The target is a HicB-like antitoxin domain-containing protein, or possibly one domain of it: MRFTAVITKEGKWYIAHCVELGVVSQGRTIEEAQANLKEAVELYIESFGREDLPESSCEVILYPFEVAI

The starting binder is a nanobody: QVQLVESGGGSVQAGGSLRLSCAASGQTSGIAYYGWFRQAPGKEREGVAALDARNGAAYYADSVKGRFTVSLDNAKNTVYLQMNSLKPEDTALYYCAARPSRSSGSSYSGKYDYWGQGTQVTVSA

The two are predicted to dock like this:
Amino acid sequence: MRFTAVITKEGKWYIAHCVELGVVSQGRTIEEAQANLKEAVELYIESFGREDLPESSCEVILYPFEVAI
Amino acid sequence: QVQLVESGGGSVQAGGSLRLSCAASGQTSGIAYYGWFRQAPGKEREGVAALDARNGAAYYADSVKGRFTVSLDNAKNTVYLQMNSLKPEDTALYYCAARPSRSSGSSYSGKYDYWGQGTQVTVSA
Repeated sequence: MRFTAVITKEGKWYIAHCVELGVVSQGRTIEEAQANLKEAVELYIESFGREDLPESSCEVILYPFEVAI
Repeated sequence: QVQLVESGGGSVQAGGSLRLSCAASGQTSGIAYYGWFRQAPGKEREGVAALDARNGAAYYADSVKGRFTVSLDNAKNTVYLQMNSLKPEDTALYYCAARPSRSSGSSYSGKYDYWGQGTQVTVSA
């Protein structure tokens, strides 16, 4: 099953977010953050089951927008 | 190897609180995840809460969100489940589970490797 990671850099850390499940992890490299997130998602599913998983046609859209500040 | 021992179960009236403890011993430094599960008579075991031991992130089943809190005391290698606003439907045998990180020899399948024997929680109306 496919999931989407959004990764942000916060100081020396890469923070990985699984968009579909709201699971987070981190690493010192992008590769470490991705591997840790995959492990976290696997354990989330093991803990809570598959009923919260998105359908196979789930869309993820990243949309930048601006506000006046 | 890791051993898990739950404690803190008991009987309480609805609306009450209990705190469960899960004492981990053995090679605990490699544990990546802790989980709390419960099983009521005649039902399948279900996940209640999960805790990422590396970053402190916590996740909950919808049925317990806002009422239960999972936490870890690293100095004591003890995981807690604080259960507030208890309901009769929370009555179950509660289990602690743990998984080492992949680098610490965890199982291949993404499952919890170690399980406690459980502690009973009974909530009366």

The site combines a helical face of the target, running from Asn36 to Phe48, with a strand from Gly22 to Gln26 and a loop residue, Asp52. Numbering is sequential along each chain and follows no antibody scheme. All structures and outcomes here come from a structural model, so they are plausible but untested predictions. Each round is compared with the parent sequence, the best design up to that point.

## Round 1: position 32

Which better describes the variant with alanine 32 to arginine, in CDR1: a stronger binder than the parent sequence, or a weaker one? Neither; it is predicted to bind equivalently.

Alanine only grazes target Glu39. Arginine forms a salt bridge with it, hydrogen-bonds to the target's Ser25 and Asn36 backbone, and leans on its Leu43. Binder Asn55 and Tyr112 lose some packing, which may offset these gains. Alanine stays.

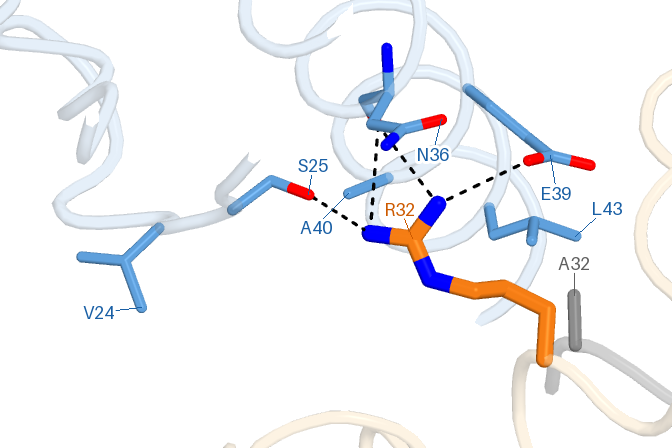
Alanine 32 to arginine near target Ser25, Asn36, Glu39 and Leu43, with the old side chain gray, the new one orange and target residues blue. Here and below, any dashes link polar atoms that lie close in one sampled model; the discussion ignores those that don't recur across predictions.

## Round 2: position 33

Is it true that tyrosine 33 to phenylalanine, in CDR1, would leave binding unaffected? No, predicted binding rises.

The ring still rests on target Ala40 and Leu43, but gives up its contact with Glu39 and a hydrogen bond to the Ala40 backbone. A hydroxyl is costly to bury, and this one perhaps does not repay that cost. Phe33 joins the parent sequence.

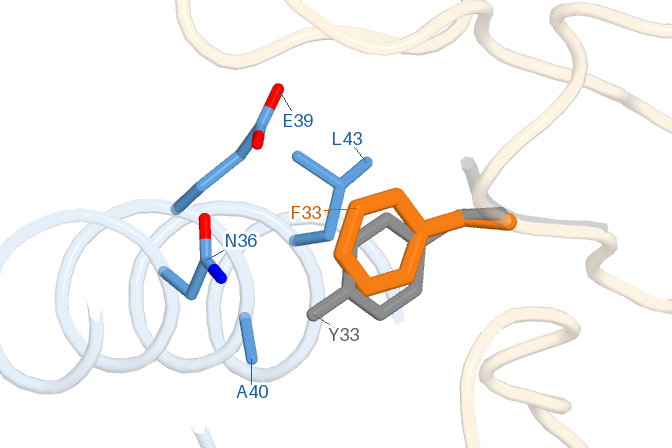
Tyrosine 33 to phenylalanine beside target Glu39, Ala40 and Leu43.

## Round 3: position 54

True or false: arginine 54 to tyrosine, in CDR2, weakens the binder. True, it is predicted to be weaker.

Arginine pairs with target Glu39 and hydrogen-bonds to the backbone of Asn36. Tyrosine merely brushes target Gln26, so losing those polar contacts probably explains the drop. Arginine stays.

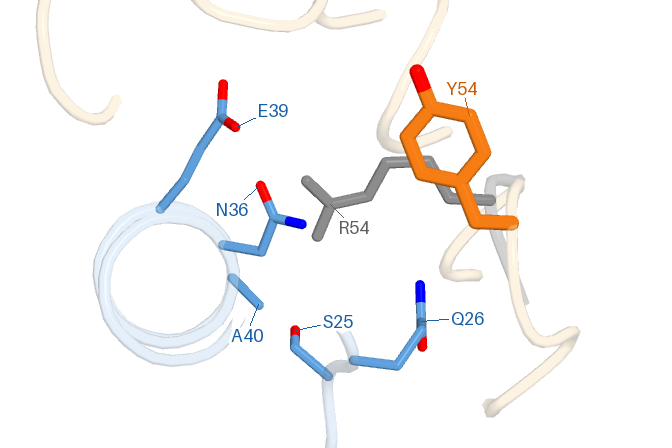
Arginine 54 to tyrosine near target Gln26, Asn36 and Glu39.

## Round 4: position 59

Does tyrosine 59 to methionine, in CDR2, give a stronger binder or a weaker one? A weaker one, the model predicts.

Tyrosine spans both parts of the site, touching target Tyr44 and Phe48 on the helix, and Val23 on the strand, where it also hydrogen-bonds to the Val24 backbone. Methionine keeps only the helix contacts, suggesting that the link to the strand matters. Tyrosine stays.

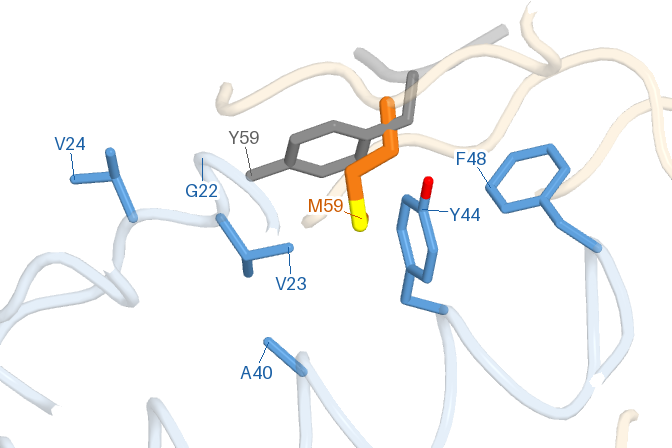
Tyrosine 59 to methionine among target Val23, Val24, Tyr44 and Phe48.

## Round 5: position 111

Would lysine 111 to methionine, in CDR3, leave binding unaffected? Yes, predicted binding is essentially unchanged.

Lysine lies against target Glu46 without a salt bridge, while methionine only skims Glu46 and Leu43. The charge seems to contribute little, and the replacement is not kept.

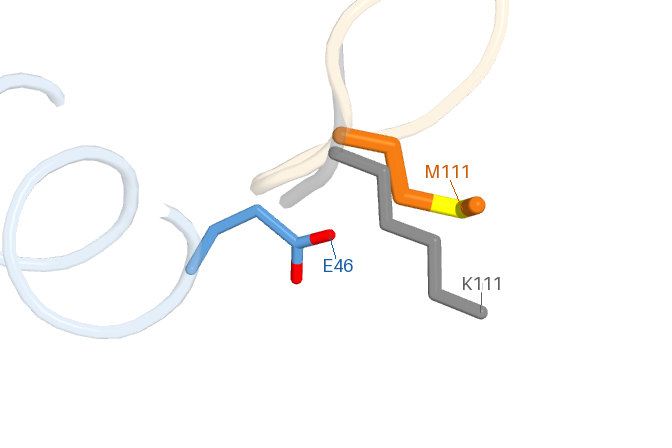
Lysine 111 to methionine beside target Glu46.

## Round 6: positions 30, 112 and 113

True or false: glycine 30 to serine in CDR1, with tyrosine 112 to tryptophan and aspartate 113 to glutamine in CDR3, weakens the binder. True, predicted binding falls.

Positions 30 and 113 have no lasting contact with the target before or after. Tryptophan keeps tyrosine's contact with target Leu43 and its hydrogen bond to Ser47, but loses the packing against Glu46 and Ser47. This round cannot single out a cause, and all three are dropped.

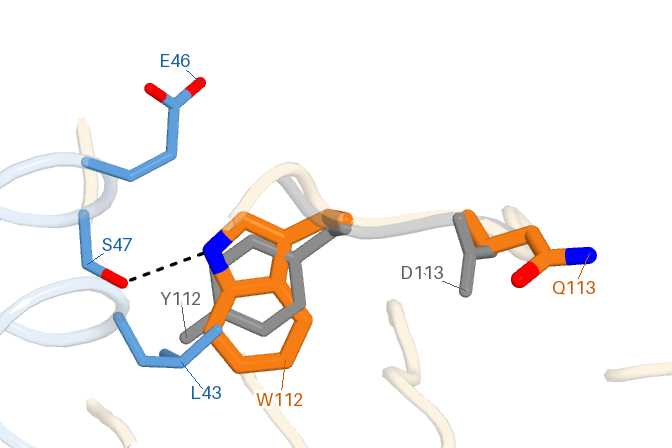
Tyrosine 112 to tryptophan and aspartate 113 to glutamine, with target Leu43, Glu46 and Ser47.

## Round 7: position 32

With Phe33 now in the binder, does alanine 32 to arginine make it stronger or weaker than the parent sequence? Stronger, according to the prediction.

Alanine has no steady contact here. Arginine again reaches target Ser25, Asn36, Glu39 and Leu43, while binder Arg54 gives up its own salt bridge to Glu39. These new contacts match those of round 1, so they do not explain the different outcome, but the value of a replacement evidently can depend on its neighbour. Arg32 is carried forward.

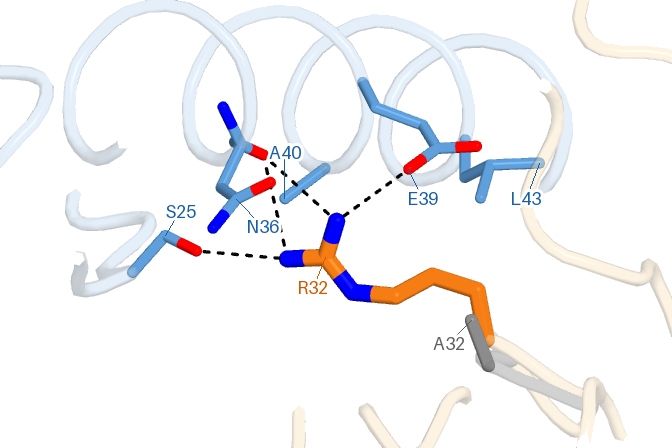
Alanine 32 to arginine with target Ser25, Asn36, Glu39 and Leu43.

## Round 8: positions 33, 59 and 110

Is it true that phenylalanine 33 to tyrosine, tyrosine 59 to alanine and glycine 110 to aspartate would together leave binding unaffected? No, predicted binding drops sharply.

The model cannot place this variant reliably, so its contacts are unknown. Alanine removes the ring linking helix and strand, aspartate adds negative charge near target Glu46, and position 33 regains its hydroxyl. Any of these may contribute, and none is kept.

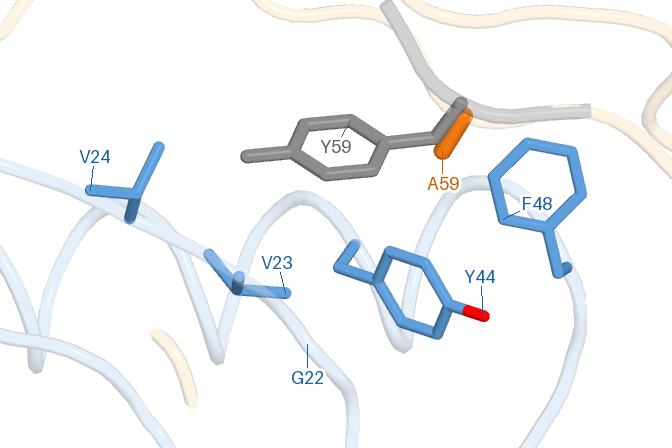
Tyrosine 59 to alanine, laid onto the parent's pose, near target Val23, Val24, Tyr44 and Phe48.

## Round 9: position 50

True or false: alanine 50 to isoleucine, in CDR2, weakens the binder. False; its predicted binding barely shifts.

Alanine touches only target Phe48, whereas isoleucine also reaches Leu43, Tyr44 and Ser47. However, binder Arg32 and Tyr112 lose some helix contacts, so packing may be redistributed more than improved. Alanine stays.

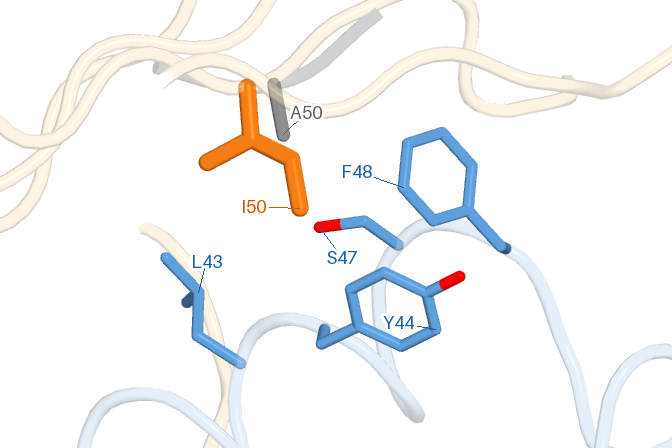
Alanine 50 to isoleucine against target Leu43, Tyr44, Ser47 and Phe48.

## Round 10: position 55

Which describes asparagine 55 to leucine, in CDR2: a stronger binder or a weaker one? The prediction is a weaker one.

Asparagine hydrogen-bonds to target Gln26 and the Val24 backbone. Leucine sits against target Ser25 and Gln26 but cannot supply those bonds, which this polar stretch of strand seems to prefer. Asparagine stays.

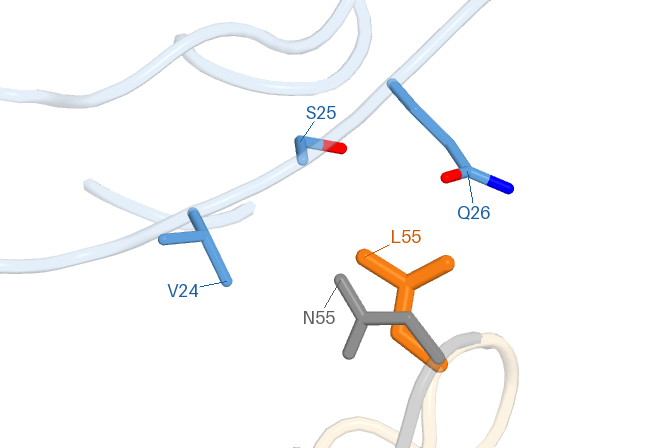
Asparagine 55 to leucine beside target Val24, Ser25 and Gln26.

## Round 11: position 99

Would arginine 99 to phenylalanine, in CDR3, leave binding unaffected? Yes, in the model it is about the same.

The salt bridge to target Glu39 disappears, while the contact with Leu43 survives. Binder Arg32 already pairs with Glu39, which may make this charge dispensable. The replacement is not kept.

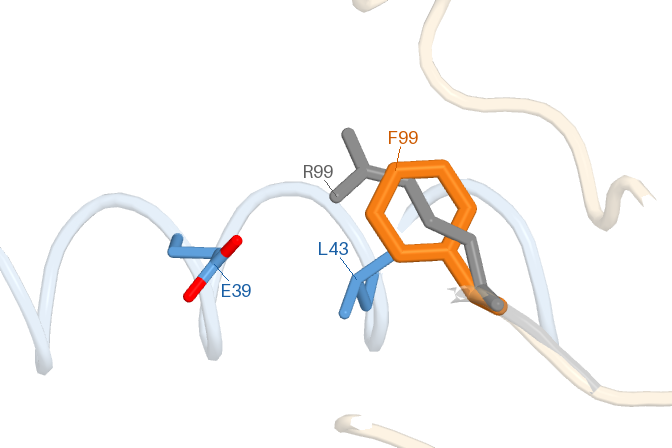
Arginine 99 to phenylalanine near target Glu39 and Leu43.

## Round 12: positions 59, 101 and 108

True or false: tyrosine 59 to glutamate, with serine 101 to alanine and tyrosine 108 to arginine in CDR3, weakens the binder. True, it is predicted to be far weaker.

No dependable bound arrangement emerges. In the parent sequence, Ser101 hydrogen-bonds to target Glu39, Tyr108 rests on Glu42, and Tyr59 covers a hydrophobic patch. Glutamate would suit that patch poorly, although its share of the loss is unknown. All three are dropped.

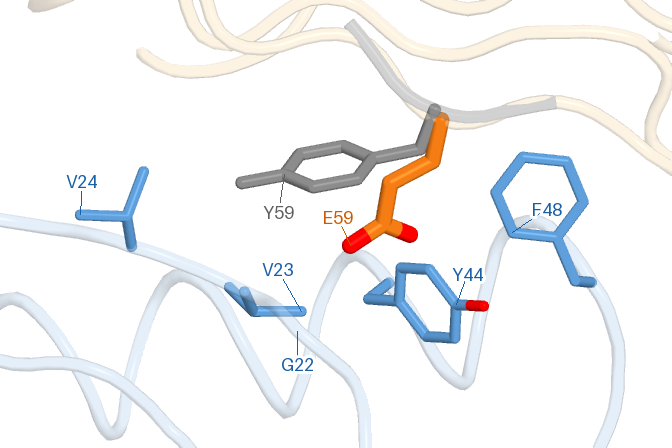
Tyrosine 59 to glutamate, laid onto the parent's pose, near target Val23, Val24, Tyr44 and Phe48.

## Round 13: position 33

Does phenylalanine 33 to isoleucine give a stronger binder or a weaker one? A much weaker one is predicted.

The model finds no trustworthy placement for it. Isoleucine is hydrophobic too, but shorter and branched near the backbone. Since both tyrosine and phenylalanine fit against target Ala40 and Leu43, a flat ring is probably what matters. Phenylalanine stays.

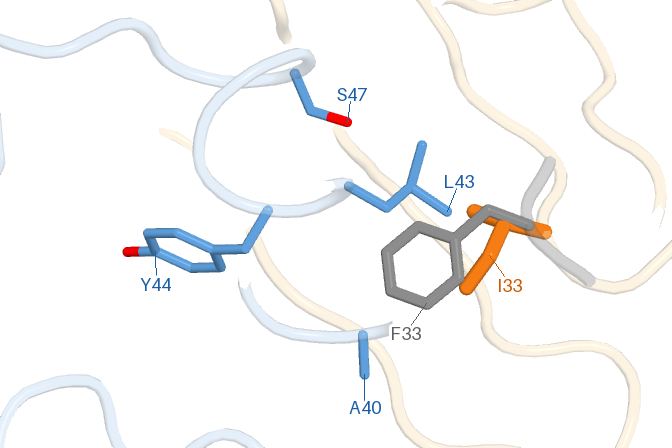
Phenylalanine 33 to isoleucine with target Ala40, Leu43, Tyr44 and Ser47.

## Round 14: positions 50, 99 and 110

Is it true that alanine 50 to isoleucine, arginine 99 to tyrosine and glycine 110 to valine would together leave binding unaffected? No, predicted binding rises.

Isoleucine extends from target Phe48 to Tyr44 and Ser47. Tyrosine trades the salt bridge to target Glu39 for a hydrogen bond, and lies along Glu39 and Leu43. Valine settles against target Glu42 and Leu43, where glycine hardly reached the helix. Fuller coverage of the helix may explain the gain. Isoleucine alone made little difference, and the other two are untested separately, so the credit is shared. All three are carried forward.

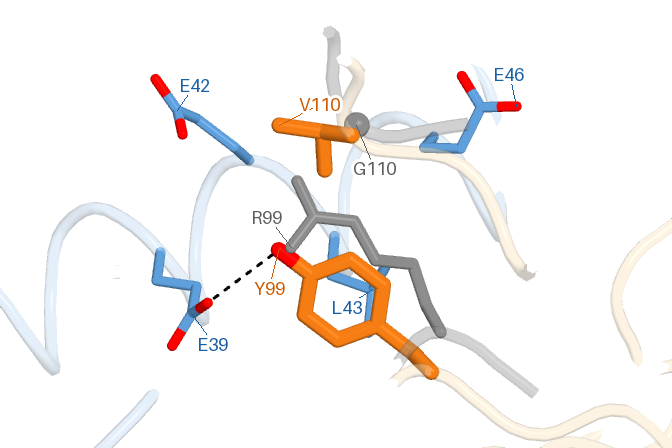
Arginine 99 to tyrosine and glycine 110 to valine along target Glu39, Glu42, Leu43 and Glu46.

## Round 15: position 52

True or false: aspartate 52 to lysine, in the binder's CDR2, weakens binding. True, and the predicted loss is large.

Aspartate only grazes the strand, whereas lysine hydrogen-bonds to target Ser25 and the Val24 backbone. But binder Arg32 loses its bonds to Ser25 and the Asn36 backbone. Lysine may compete with it and crowd positive charge into one spot. Aspartate stays.

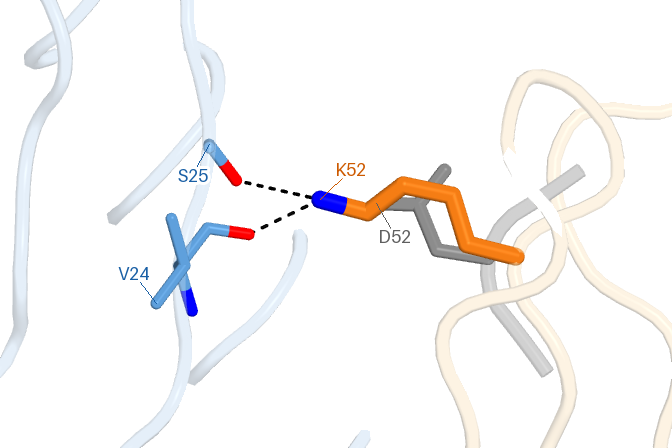
Aspartate 52 to lysine beside target Val24 and Ser25.

## Round 16: position 112

On its own, does tyrosine 112 to tryptophan make a stronger binder or a weaker one? Neither; the two are predicted to bind alike.

Both residues touch target Leu43 and hydrogen-bond to Ser47. The loss in round 6 may therefore come from the other replacements or from the different parent sequence. Tyrosine stays.

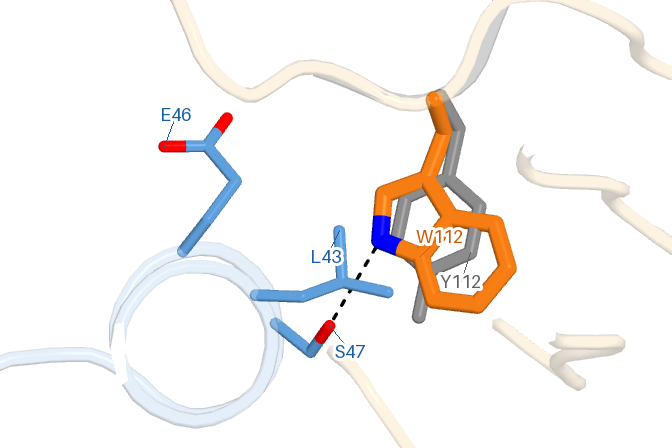
Tyrosine 112 to tryptophan near target Leu43, Glu46 and Ser47.

## Round 17: position 102

Would arginine 102 to proline, in CDR3, leave binding unaffected? Yes, essentially, as far as the model predicts.

Arginine hydrogen-bonds to target Glu39 through its backbone. Proline lacks an amide hydrogen and only brushes Glu39, so that bond appears expendable. The replacement is not kept.

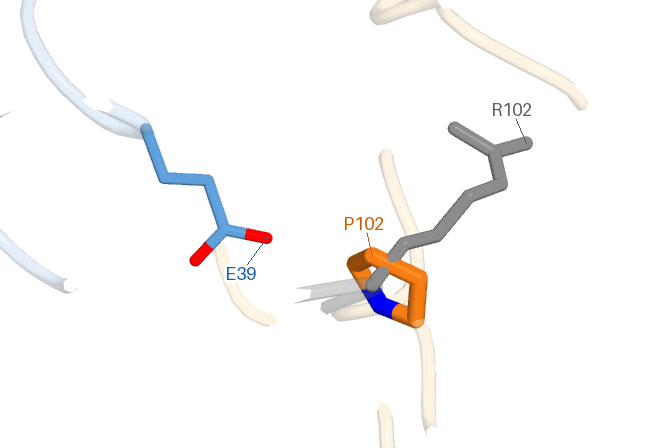
Arginine 102 to proline beside target Glu39.

## What this target favors

The best design comes from round 14 and carries Arg32, Phe33, Ile50, Tyr99 and Val110. It is predicted to bind far better than the starting nanobody, with a confidently modelled interface: QVQLVESGGGSVQAGGSLRLSCAASGQTSGIRFYGWFRQAPGKEREGVAILDARNGAAYYADSVKGRFTVSLDNAKNTVYLQMNSLKPEDTALYYCAAYPSRSSGSSYSVKYDYWGQGTQVTVSA

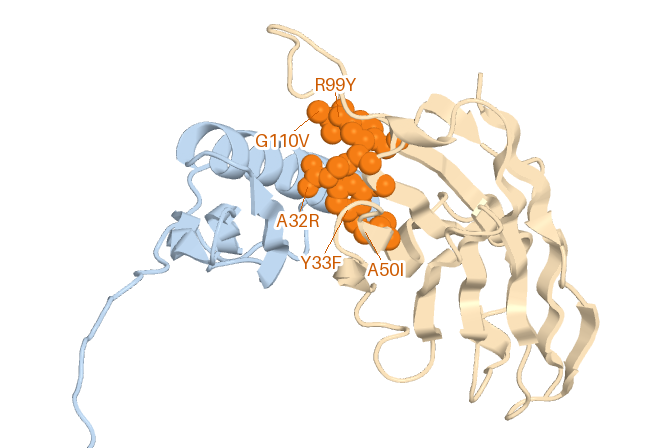
The final complex, with the target pale blue, the binder pale orange and side chains that differ from the start as orange spheres.

The predictions favor a hydrophobic centre on the target's helix. Binder position 33 needs a ring, preferably phenylalanine, against target Ala40 and Leu43. Position 59 favors tyrosine, which joins target Tyr44 and Phe48 to the strand. Binder Ile50, Tyr99 and Val110 help as a group, and position 112 accepts tyrosine or tryptophan to bond with target Ser47.

At the edge, the predictions favor polar side chains. Binder Arg32, alongside Phe33, engages target Ser25, Asn36 and Glu39, while binder Arg54 bonds to Asn36 and binder Asn55 to Gln26. The positive charges at binder positions 99, 102 and 111 appear individually dispensable.

The predictions argue against removing the ring at binder position 33 or 59, putting tyrosine at 54 or leucine at 55, and placing lysine at 52. A new contact seems to help only when the neighbouring residues can accommodate it.